Interviewer: What does the binder cover on this target?

Designer: A mixed surface on a VapC-family toxin, the toxin half of a type II toxin-antitoxin system, from Aureimonas leprariae. Helices, loops and strand residues all contribute. There are greasy patches, several histidines, an acidic side chain, and stretches of backbone open to hydrogen bonds. The binder is a 64-residue minibinder with three helices.

Interviewer: Here are the two sequences the discussion starts from.
Target: MKLLLDTHVLVWWLYKPELLSVPARKAINSGDNRLFVSAVSAYEIAAKHRLGKWPEVAELTREFDDILVSQSITSVPIASHQARMAALFHAEHRDPFDRLLAAQALSEEFHLITRDPVFAHFGVLTIW
Starting binder: MDEEIYRMFLETRRLAREWERAGGRSPRLAARVREAFRRLAALVRAKGALREYLRIVAAVHRAE

Predicted starting complex, target first:
Amino acid sequence: MKLLLDTHVLVWWLYKPELLSVPARKAINSGDNRLFVSAVSAYEIAAKHRLGKWPEVAELTREFDDILVSQSITSVPIASHQARMAALFHAEHRDPFDRLLAAQALSEEFHLITRDPVFAHFGVLTIW
Amino acid sequence: MDEEIYRMFLETRRLAREWERAGGRSPRLAARVREAFRRLAALVRAKGALREYLRIVAAVHRAE
């Protein structure tokens, strides 16, 4: 299975894995699954750290790509067709980061590791 | 088209809209959405129907 981690799940996996649900930890730890993180999450982490809203992610912000490689996590770029799909969803939900993650998960056949119920509206298959 | 998957997807979306309309802060509604979606994901997996599911999702989005 291809697993896309939402932004908070990535941070919890690295720094506070006890905050993950049992199914999420089991899925991430399974050798049969491939782990992915979106460029959306890289932006969100770096932006929140720069604004002083997430001091815990200082090392992750500086060392993002090296840390992902060390964890065997593949970085996923945002394709233009995914950006257009995200913008065109007929949904009341306005968060562009959630919409982009949904578009990536649907187009690349990811299961998203997230506890956020909003992804049910987009039809993204989730694990939590 | 798998009718059971389609119906469960629409019901899960209905619950997610209900949760959002309640302000997106109800723990009880969030739990109901997650449970409905867990059942849907389990059904899709049991049938090996991921690509058929994704086609259903795409069709629903196009119709809206």
């Amino acid at each position: 299975m291809k697993l896309l981690l939402d932004t908070h799940v990535l941070v919890w996996w690295l720094y506070k894995p006890e905050l993950l649900s049992v199914p999420a930890r089991k899925a991430i730890n399974s050798g049969d699954n491939r782990l992915f993180v979106s460029a959306v999450s890289a932006y969100e982490i770096a932006a929140k750290h720069r604004l002083g809203k997430w001091p815990e992610v200082a090392e992750l912000t500086r060392e993002f790509d090296d840390i992902l490689v060390s964890q065997s996590i593949t970085s996923v770029p945002i394709a233009s067709h995914q950006a257009r799909m995200a913008a065109l969803f007929h949904a009341e939900h306005r968060d562009p980061f959630d919409r982009l993650l949904a578009a990536q998960a649907l187009s690349e056949e990811f299961h998203l590791i997230t506890r956020d119920p909003v992804f049910a509206h987009f039809g993204v298959l989730t694990i939590w | 088209m798998d009718e059971e998957i389609y119906r469960m997807f629409l019901e899960t979306r209905r619950l997610a809209r209900e949760w959002e309309r309640a302000g997106g802060r109800s723990p009880r509604l969030a739990a109901r959405v997650r449970e409905a979606f867990r059942r849907l994901a389990a059904l899709v997996r049991a049938k090996g129907a991921l690509r058929e599911y994704l086609r259903i999702v795409a069709a629903v989005h196009r119709a809206e």

Interviewer: How does the starting binder sit there, and how is a change judged?

Designer: Helix 1 places Phe9, Arg13, Ala16, Arg17 and Trp19 along target residues 117 to 123. Helix 2 brings Val33, Arg34 and Phe37 to Pro117, Arg115 and the 120s. Helix 3 reaches Leu106, Glu109 and Gly123 through Arg51, Tyr53, Leu54 and Val57, while His61 and Glu64 meet Phe122 and His90. Both the structures and the verdicts come from a computer model; nothing here is a lab measurement.

Interviewer: The first step pairs Glu20 to Asp on helix 1 with Val44 to Ala on helix 2. What happens?

Designer: It comes out behind in the prediction, so the starting design stays the current lead. Glu20 only grazes the target's His93 and Val118, and Val44 grazes Leu125. Both replacements are shorter, which may cost reach, but the model settles on no reliable placement for the pair.

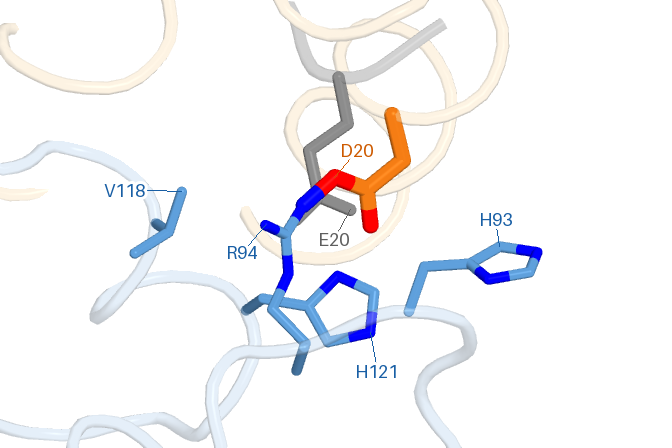
Glu20 to Asp near the target's His93, Val118 and His121, with the old side chain gray, the new one orange and the target blue. Throughout, dashed lines are the polar contacts of just the one model drawn; the text follows the consensus of the predictions, so the two can differ.

Interviewer: Next, Glu20 to Gln, together with Tyr53 to Asn on helix 3?

Designer: Far behind in the prediction; the current lead is unchanged. Tyr53's side chain hydrogen-bonds to the backbone of the target's Gly123 and lies against Gly123 and Leu125. Asn is polar but has no aromatic ring, so it probably covers less of that patch. Gln20 also gives up a negative charge, and the step can't divide the blame.

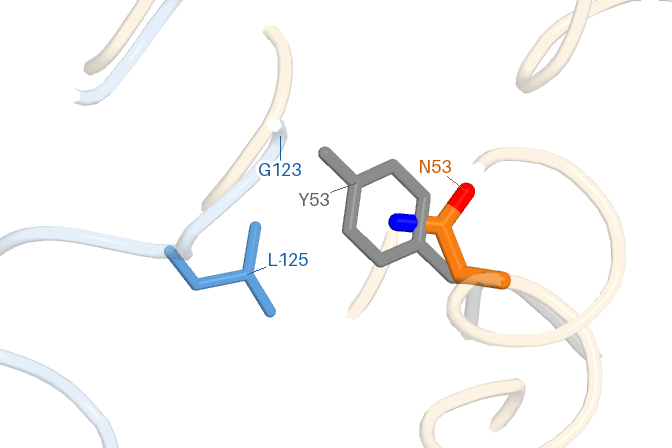
Tyr53 to Asn, laid onto the earlier pose, beside the target's Gly123 and Leu125.

Interviewer: Then Ala16 to Ile on helix 1, with Leu54 to Ile on helix 3?

Designer: This one comes out behind, and the lead holds. Ala16 nestles against the target's Ala120 and His121, while Leu54 touches Leu106 and Glu109. Ile is much bulkier than Ala, so crowding at 16 is a plausible reason, though the new contacts are uncertain and the Leu54 swap came along too.

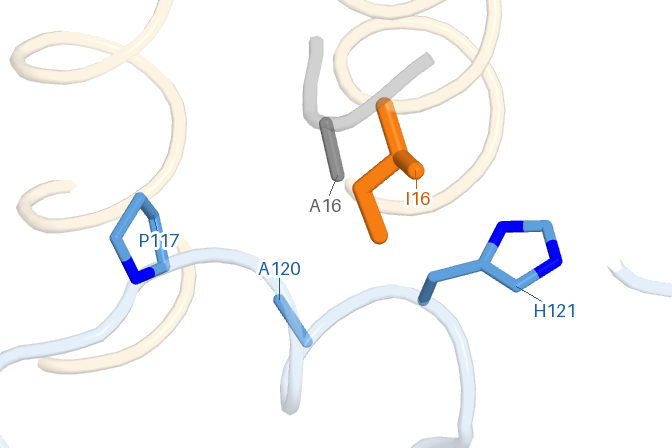
Ala16 to Ile against the target's Pro117, Ala120 and His121.

Interviewer: What about Tyr53 to Val and His61 to Trp, both on helix 3?

Designer: Well behind in the prediction, so neither is kept. Tyr53 loses the hydroxyl that serves Gly123's backbone. His61 normally bonds through its side chain to the backbone of the target's Phe122 and rests on Phe89 and Phe122. Trp keeps an aromatic surface but is considerably larger, and may not fit the same space. Which loss matters more is unresolved.

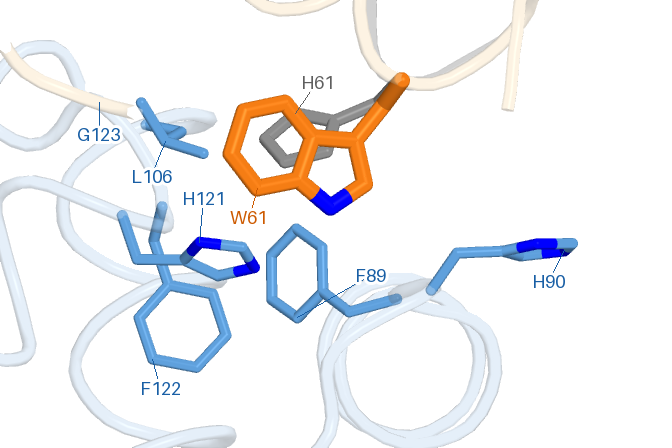
His61 to Trp, laid onto the earlier pose, near the target's Phe89 and Phe122.

Interviewer: Ala16 to Leu on helix 1, with Leu50 to Glu on helix 3?

Designer: The pair comes out behind, leaving the lead as it was. Leu50 lightly touches the target's Glu109, His111 and Leu125. A glutamate there would bring a negative charge near Glu109, which is likely unfavorable. Leu16 also adds bulk beside Ala120 and His121, so the result belongs to both mutations.

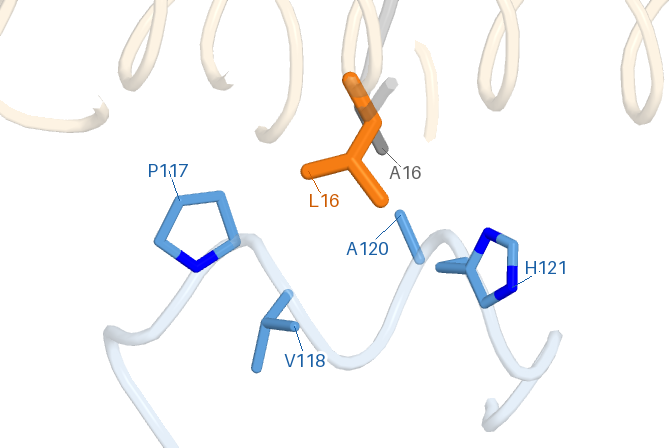
Ala16 to Leu near the target's Pro117, Ala120 and His121.

Interviewer: Now position 50 by itself: Leu50 to Phe?

Designer: That comes out ahead in the prediction and becomes the current lead. Leu50's light touch on the target's Glu109, His111 and Leu125 turns into firm contact with the same three residues. The larger aromatic side chain probably covers more of them. Because this mutation is made alone, the gain is its own.

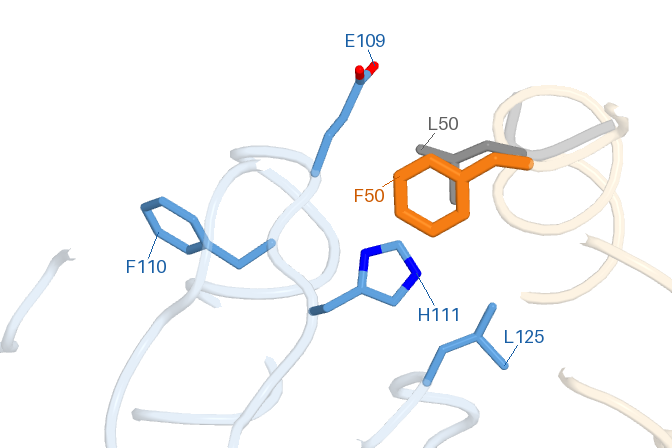
Leu50 to Phe against the target's Glu109, His111 and Leu125.

Interviewer: With Phe50 in place, the step is Phe9 to Val on helix 1 and Glu64 to Phe at the tail end. How does it fare?

Designer: Far behind in the prediction, so both are dropped. Phe9 lies against the target's Gly123, and Val offers a smaller, non-aromatic surface there. Glu64 meets His90, using its own backbone for a hydrogen bond; Phe swaps its charge for grease. No trustworthy pose shows what replaces either contact, and the two effects stay tangled.

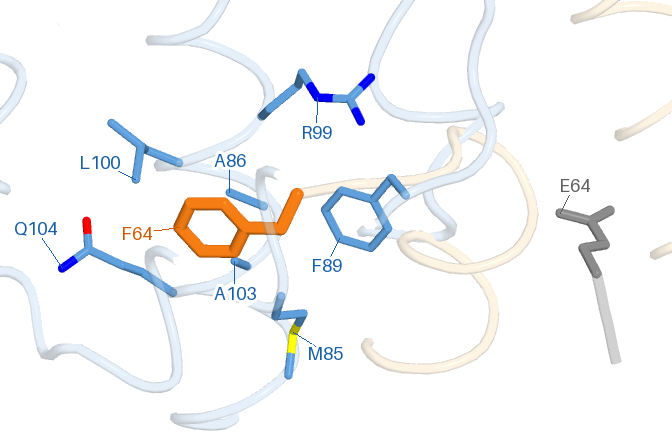
Glu64 to Phe, laid onto the earlier pose, with the target's Phe89, Arg99 and Leu100 among its neighbors.

Interviewer: Glu20 to Gln again, this time with Ala30 to Val on helix 2?

Designer: Another result far behind; the lead keeps Glu20 and Ala30. In this lead Glu20 rests properly against the target's His93, and Ala30 brushes Pro117. Gln is nearly the same size as Glu but uncharged, so the lost charge may matter beside a histidine. Val30 adds bulk near the proline, and could equally be at fault.

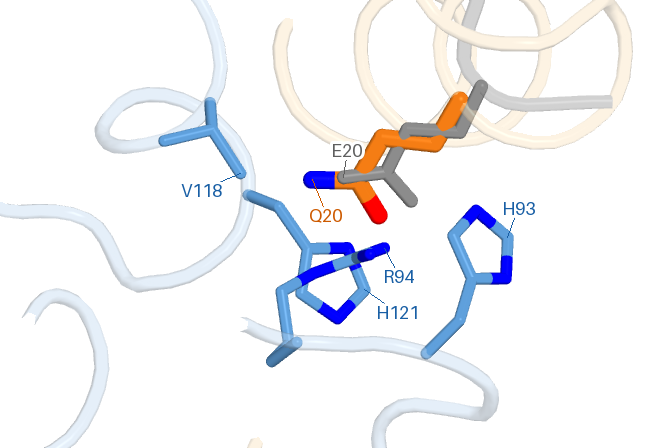
Glu20 to Gln, laid onto the earlier pose, near the target's His93, Val118 and His121.

Interviewer: Ala16 to Val on helix 1 and Phe37 to Leu on helix 2?

Designer: Far ahead in the prediction, and both are carried forward. Yet the contacts don't readily explain it. Val16 still meets the target's Ala120 and His121, as Ala16 did. Phe37 spans Phe119, Ala120, Val124, Leu125 and Thr126, whereas Leu37 holds only Ala120. Elsewhere Leu54 gains Leu106 and Arg17 loses His121. Fewer contacts can evidently go with a better prediction, and this step doesn't say which mutation helps.

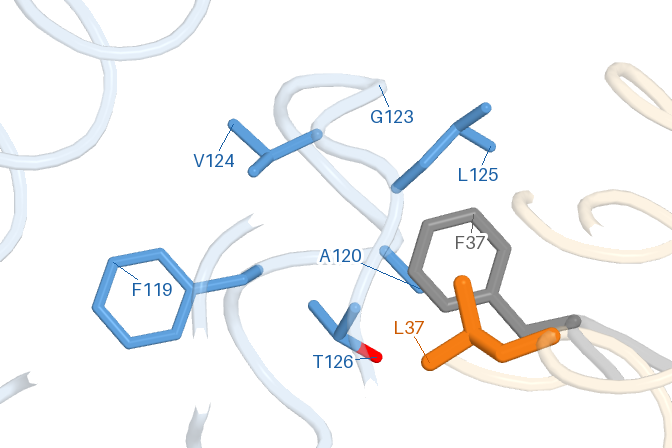
Phe37 to Leu near the target's Phe119, Ala120, Val124 and Leu125.

Interviewer: From that lead, Arg17 to Met on helix 1 and Leu37 to Arg on helix 2?

Designer: Behind in the prediction, so the lead stands. Met17 does improve on Arg17's faint touch, settling against the target's His121. But Arg37 leaves Ala120 and only skims Thr126 and Trp128. Trp19 also loses Val118, and Arg34 loses its side-chain hydrogen bond to Arg115's backbone. A charged side chain probably suits the greasy spot at 37 poorly, though the mutations were judged together.

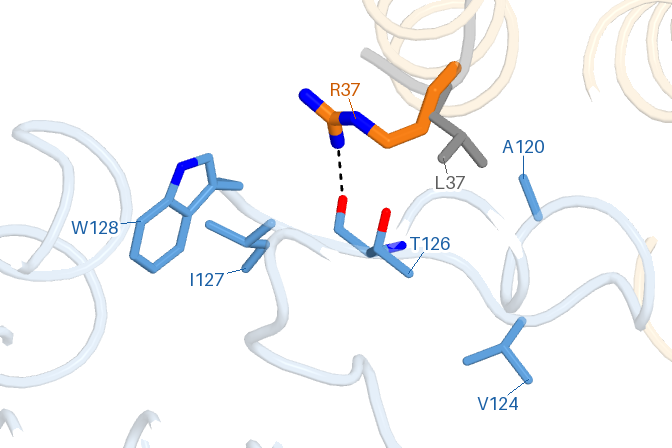
Leu37 to Arg near the target's Ala120, Thr126 and Trp128.

Interviewer: Val16 back to Ala on helix 1, plus Ser26 to Asp in the loop after it?

Designer: The pair comes out ahead and forms the new current lead. Ala16 keeps the same two target neighbors, Ala120 and His121, and Arg17 again rests on His121. Asp26, like Ser26, has no steady contact with the target. A smaller side chain at 16 may leave more room for its surroundings, but Asp26 could contribute as well.

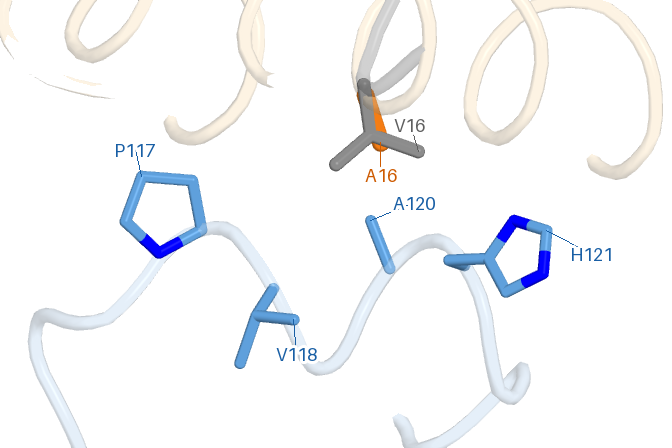
Val16 to Ala against the target's Pro117, Ala120 and His121.

Interviewer: A single mutation now: Ala63 to Ser, near the end of helix 3?

Designer: It comes out level with the lead in the prediction, so Ala63 stays. Neither side chain has a steady contact with the target, which fits a small change making no clear difference.

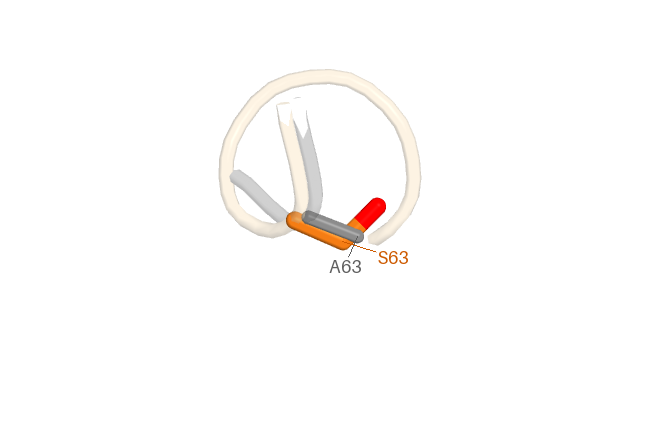
Ala63 to Ser, with no target residue close enough to be drawn.

Interviewer: Ala41 to Pro and Arg45 to Asn, both on helix 2?

Designer: Far behind in the prediction; the lead is untouched. Ala41 skims the target's Leu125 and Thr126, and Arg45 skims Met1, so little direct contact is at stake. Proline tends to disrupt the middle of a helix, which is the likelier explanation, although Asn45 also removes a positive charge and nothing separates the two.

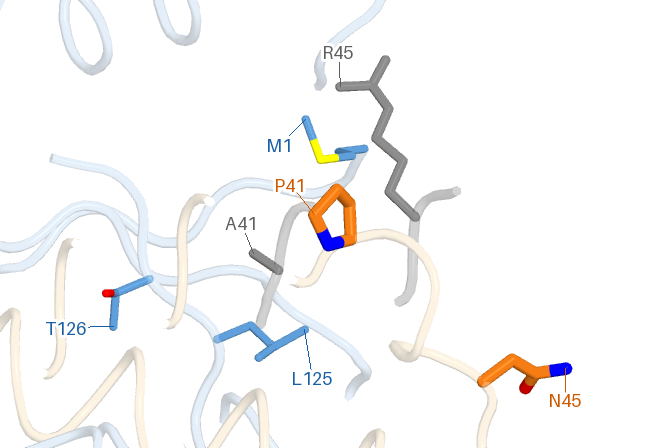
Ala41 to Pro and Arg45 to Asn, laid onto the earlier pose, near the target's Met1, Leu125 and Thr126.

Interviewer: Phe9 to Ala on helix 1, with Leu37 to His on helix 2?

Designer: Well behind, so Phe9 and Leu37 remain. Ala9 strips away the aromatic surface that meets the target's Gly123. At 37, a more polar histidine replaces the leucine resting on Ala120. Both changes plausibly weaken greasy contact, but the model gives no dependable pose to check that.

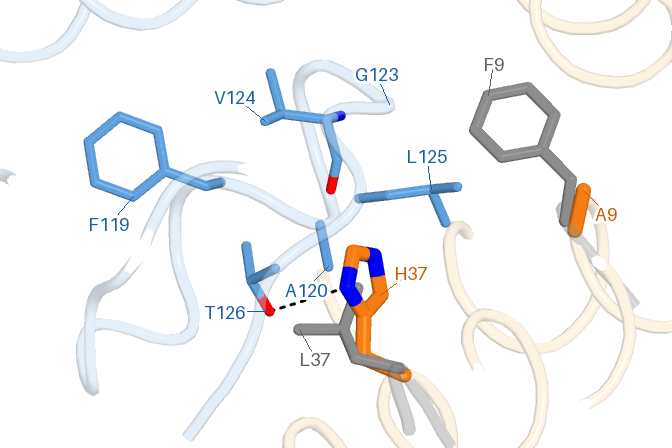
Leu37 to His and Phe9 to Ala near the target's Ala120, Gly123 and Leu125.

Interviewer: Arg13 to Asn on helix 1, and Tyr53 to Ala on helix 3?

Designer: This also lands far behind in the prediction, and the lead holds. Arg13's side chain hydrogen-bonds to the backbone of the target's His121 and lies against that residue; the shorter Asn may not reach. Ala53 can offer neither Tyr53's hydrogen bond to Gly123's backbone nor its ring. The shares of the two can't be told apart.

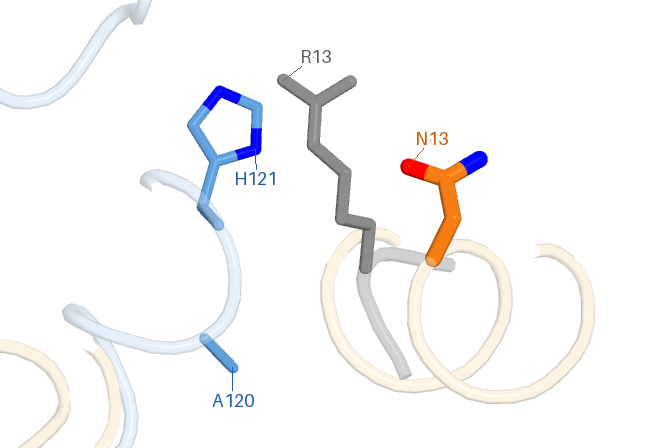
Arg13 to Asn, laid onto the earlier pose, near the target's Ala120 and His121.

Interviewer: And Val33 to Asp on helix 2 with Arg51 to Lys on helix 3?

Designer: Far behind in the prediction, so neither enters the lead. Here the contacts are clear. Asp33 only skims the target's Pro117, where Val33 sits snugly; a charged group is likely a poor partner for that greasy proline. Lys51 keeps the salt bridge to Glu109 but loses the closer contact around it. The pair still leaves their shares open.

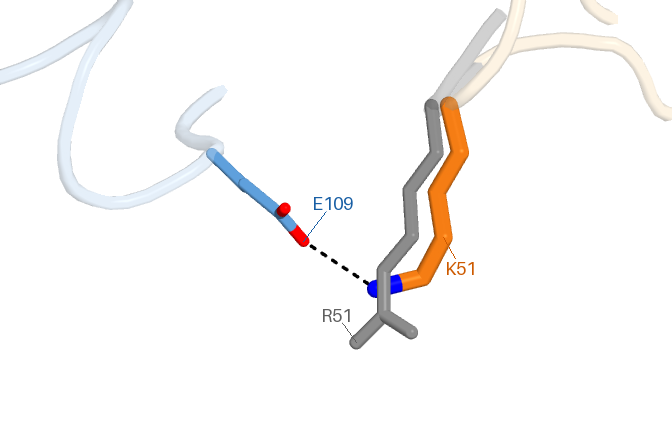
Arg51 to Lys at the target's Glu109.

Interviewer: Which design is the overall best, then?

Designer: The lead from the step that restores Ala16 and adds Asp26. It differs from the start by Ser26 to Asp, Phe37 to Leu and Leu50 to Phe, and comes out far ahead of it in the prediction. Whether it truly binds is unknown.
Final binder: MDEEIYRMFLETRRLAREWERAGGRDPRLAARVREALRRLAALVRAKGAFREYLRIVAAVHRAE

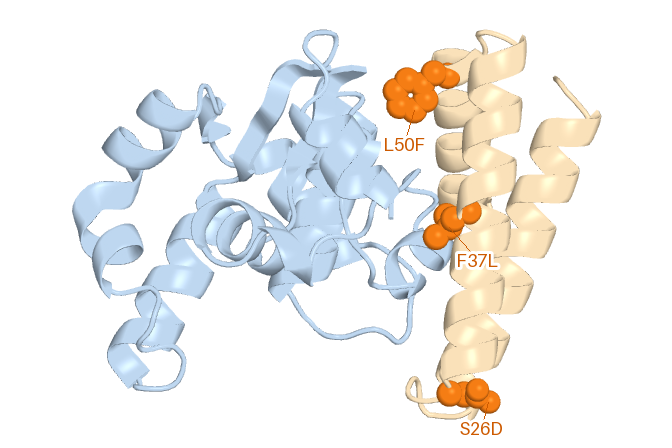
The whole final complex, target pale blue and binder pale orange, with the side chains that differ from the start as orange spheres.

Interviewer: So what does this target want from a binder?

Designer: The predictions favor a large aromatic at 50, against Glu109, His111 and Leu125; that is the one gain a single mutation isolates. They also favor keeping Tyr53 for Gly123 and Leu125: Asn, Val and Ala all fall far behind, though always with a partner mutation. Phe9 at Gly123 looks similar, with Val and Ala both failing in pairs.

At 37, Leu beside Ala120 appears in the best design, while Arg and His fall behind in company. At 16, small Ala is the safer choice: Ile and Leu sit in losing pairs, and Val appears in a winning pair before its reversal joins another.

For polar contacts, the predictions favor Arg13 at His121's backbone, Arg51 at Glu109, His61 at Phe122's backbone and Glu20 near His93. Val33 suits Pro117. Each rests on paired evidence, so the doubt remains.

What to avoid, as far as the predictions go, is charge on the greasy patches, an acid at 50 near Glu109, and proline within helix 2. And contact lists aren't the whole story: Phe37 to Leu sheds contacts within a step that comes out far ahead.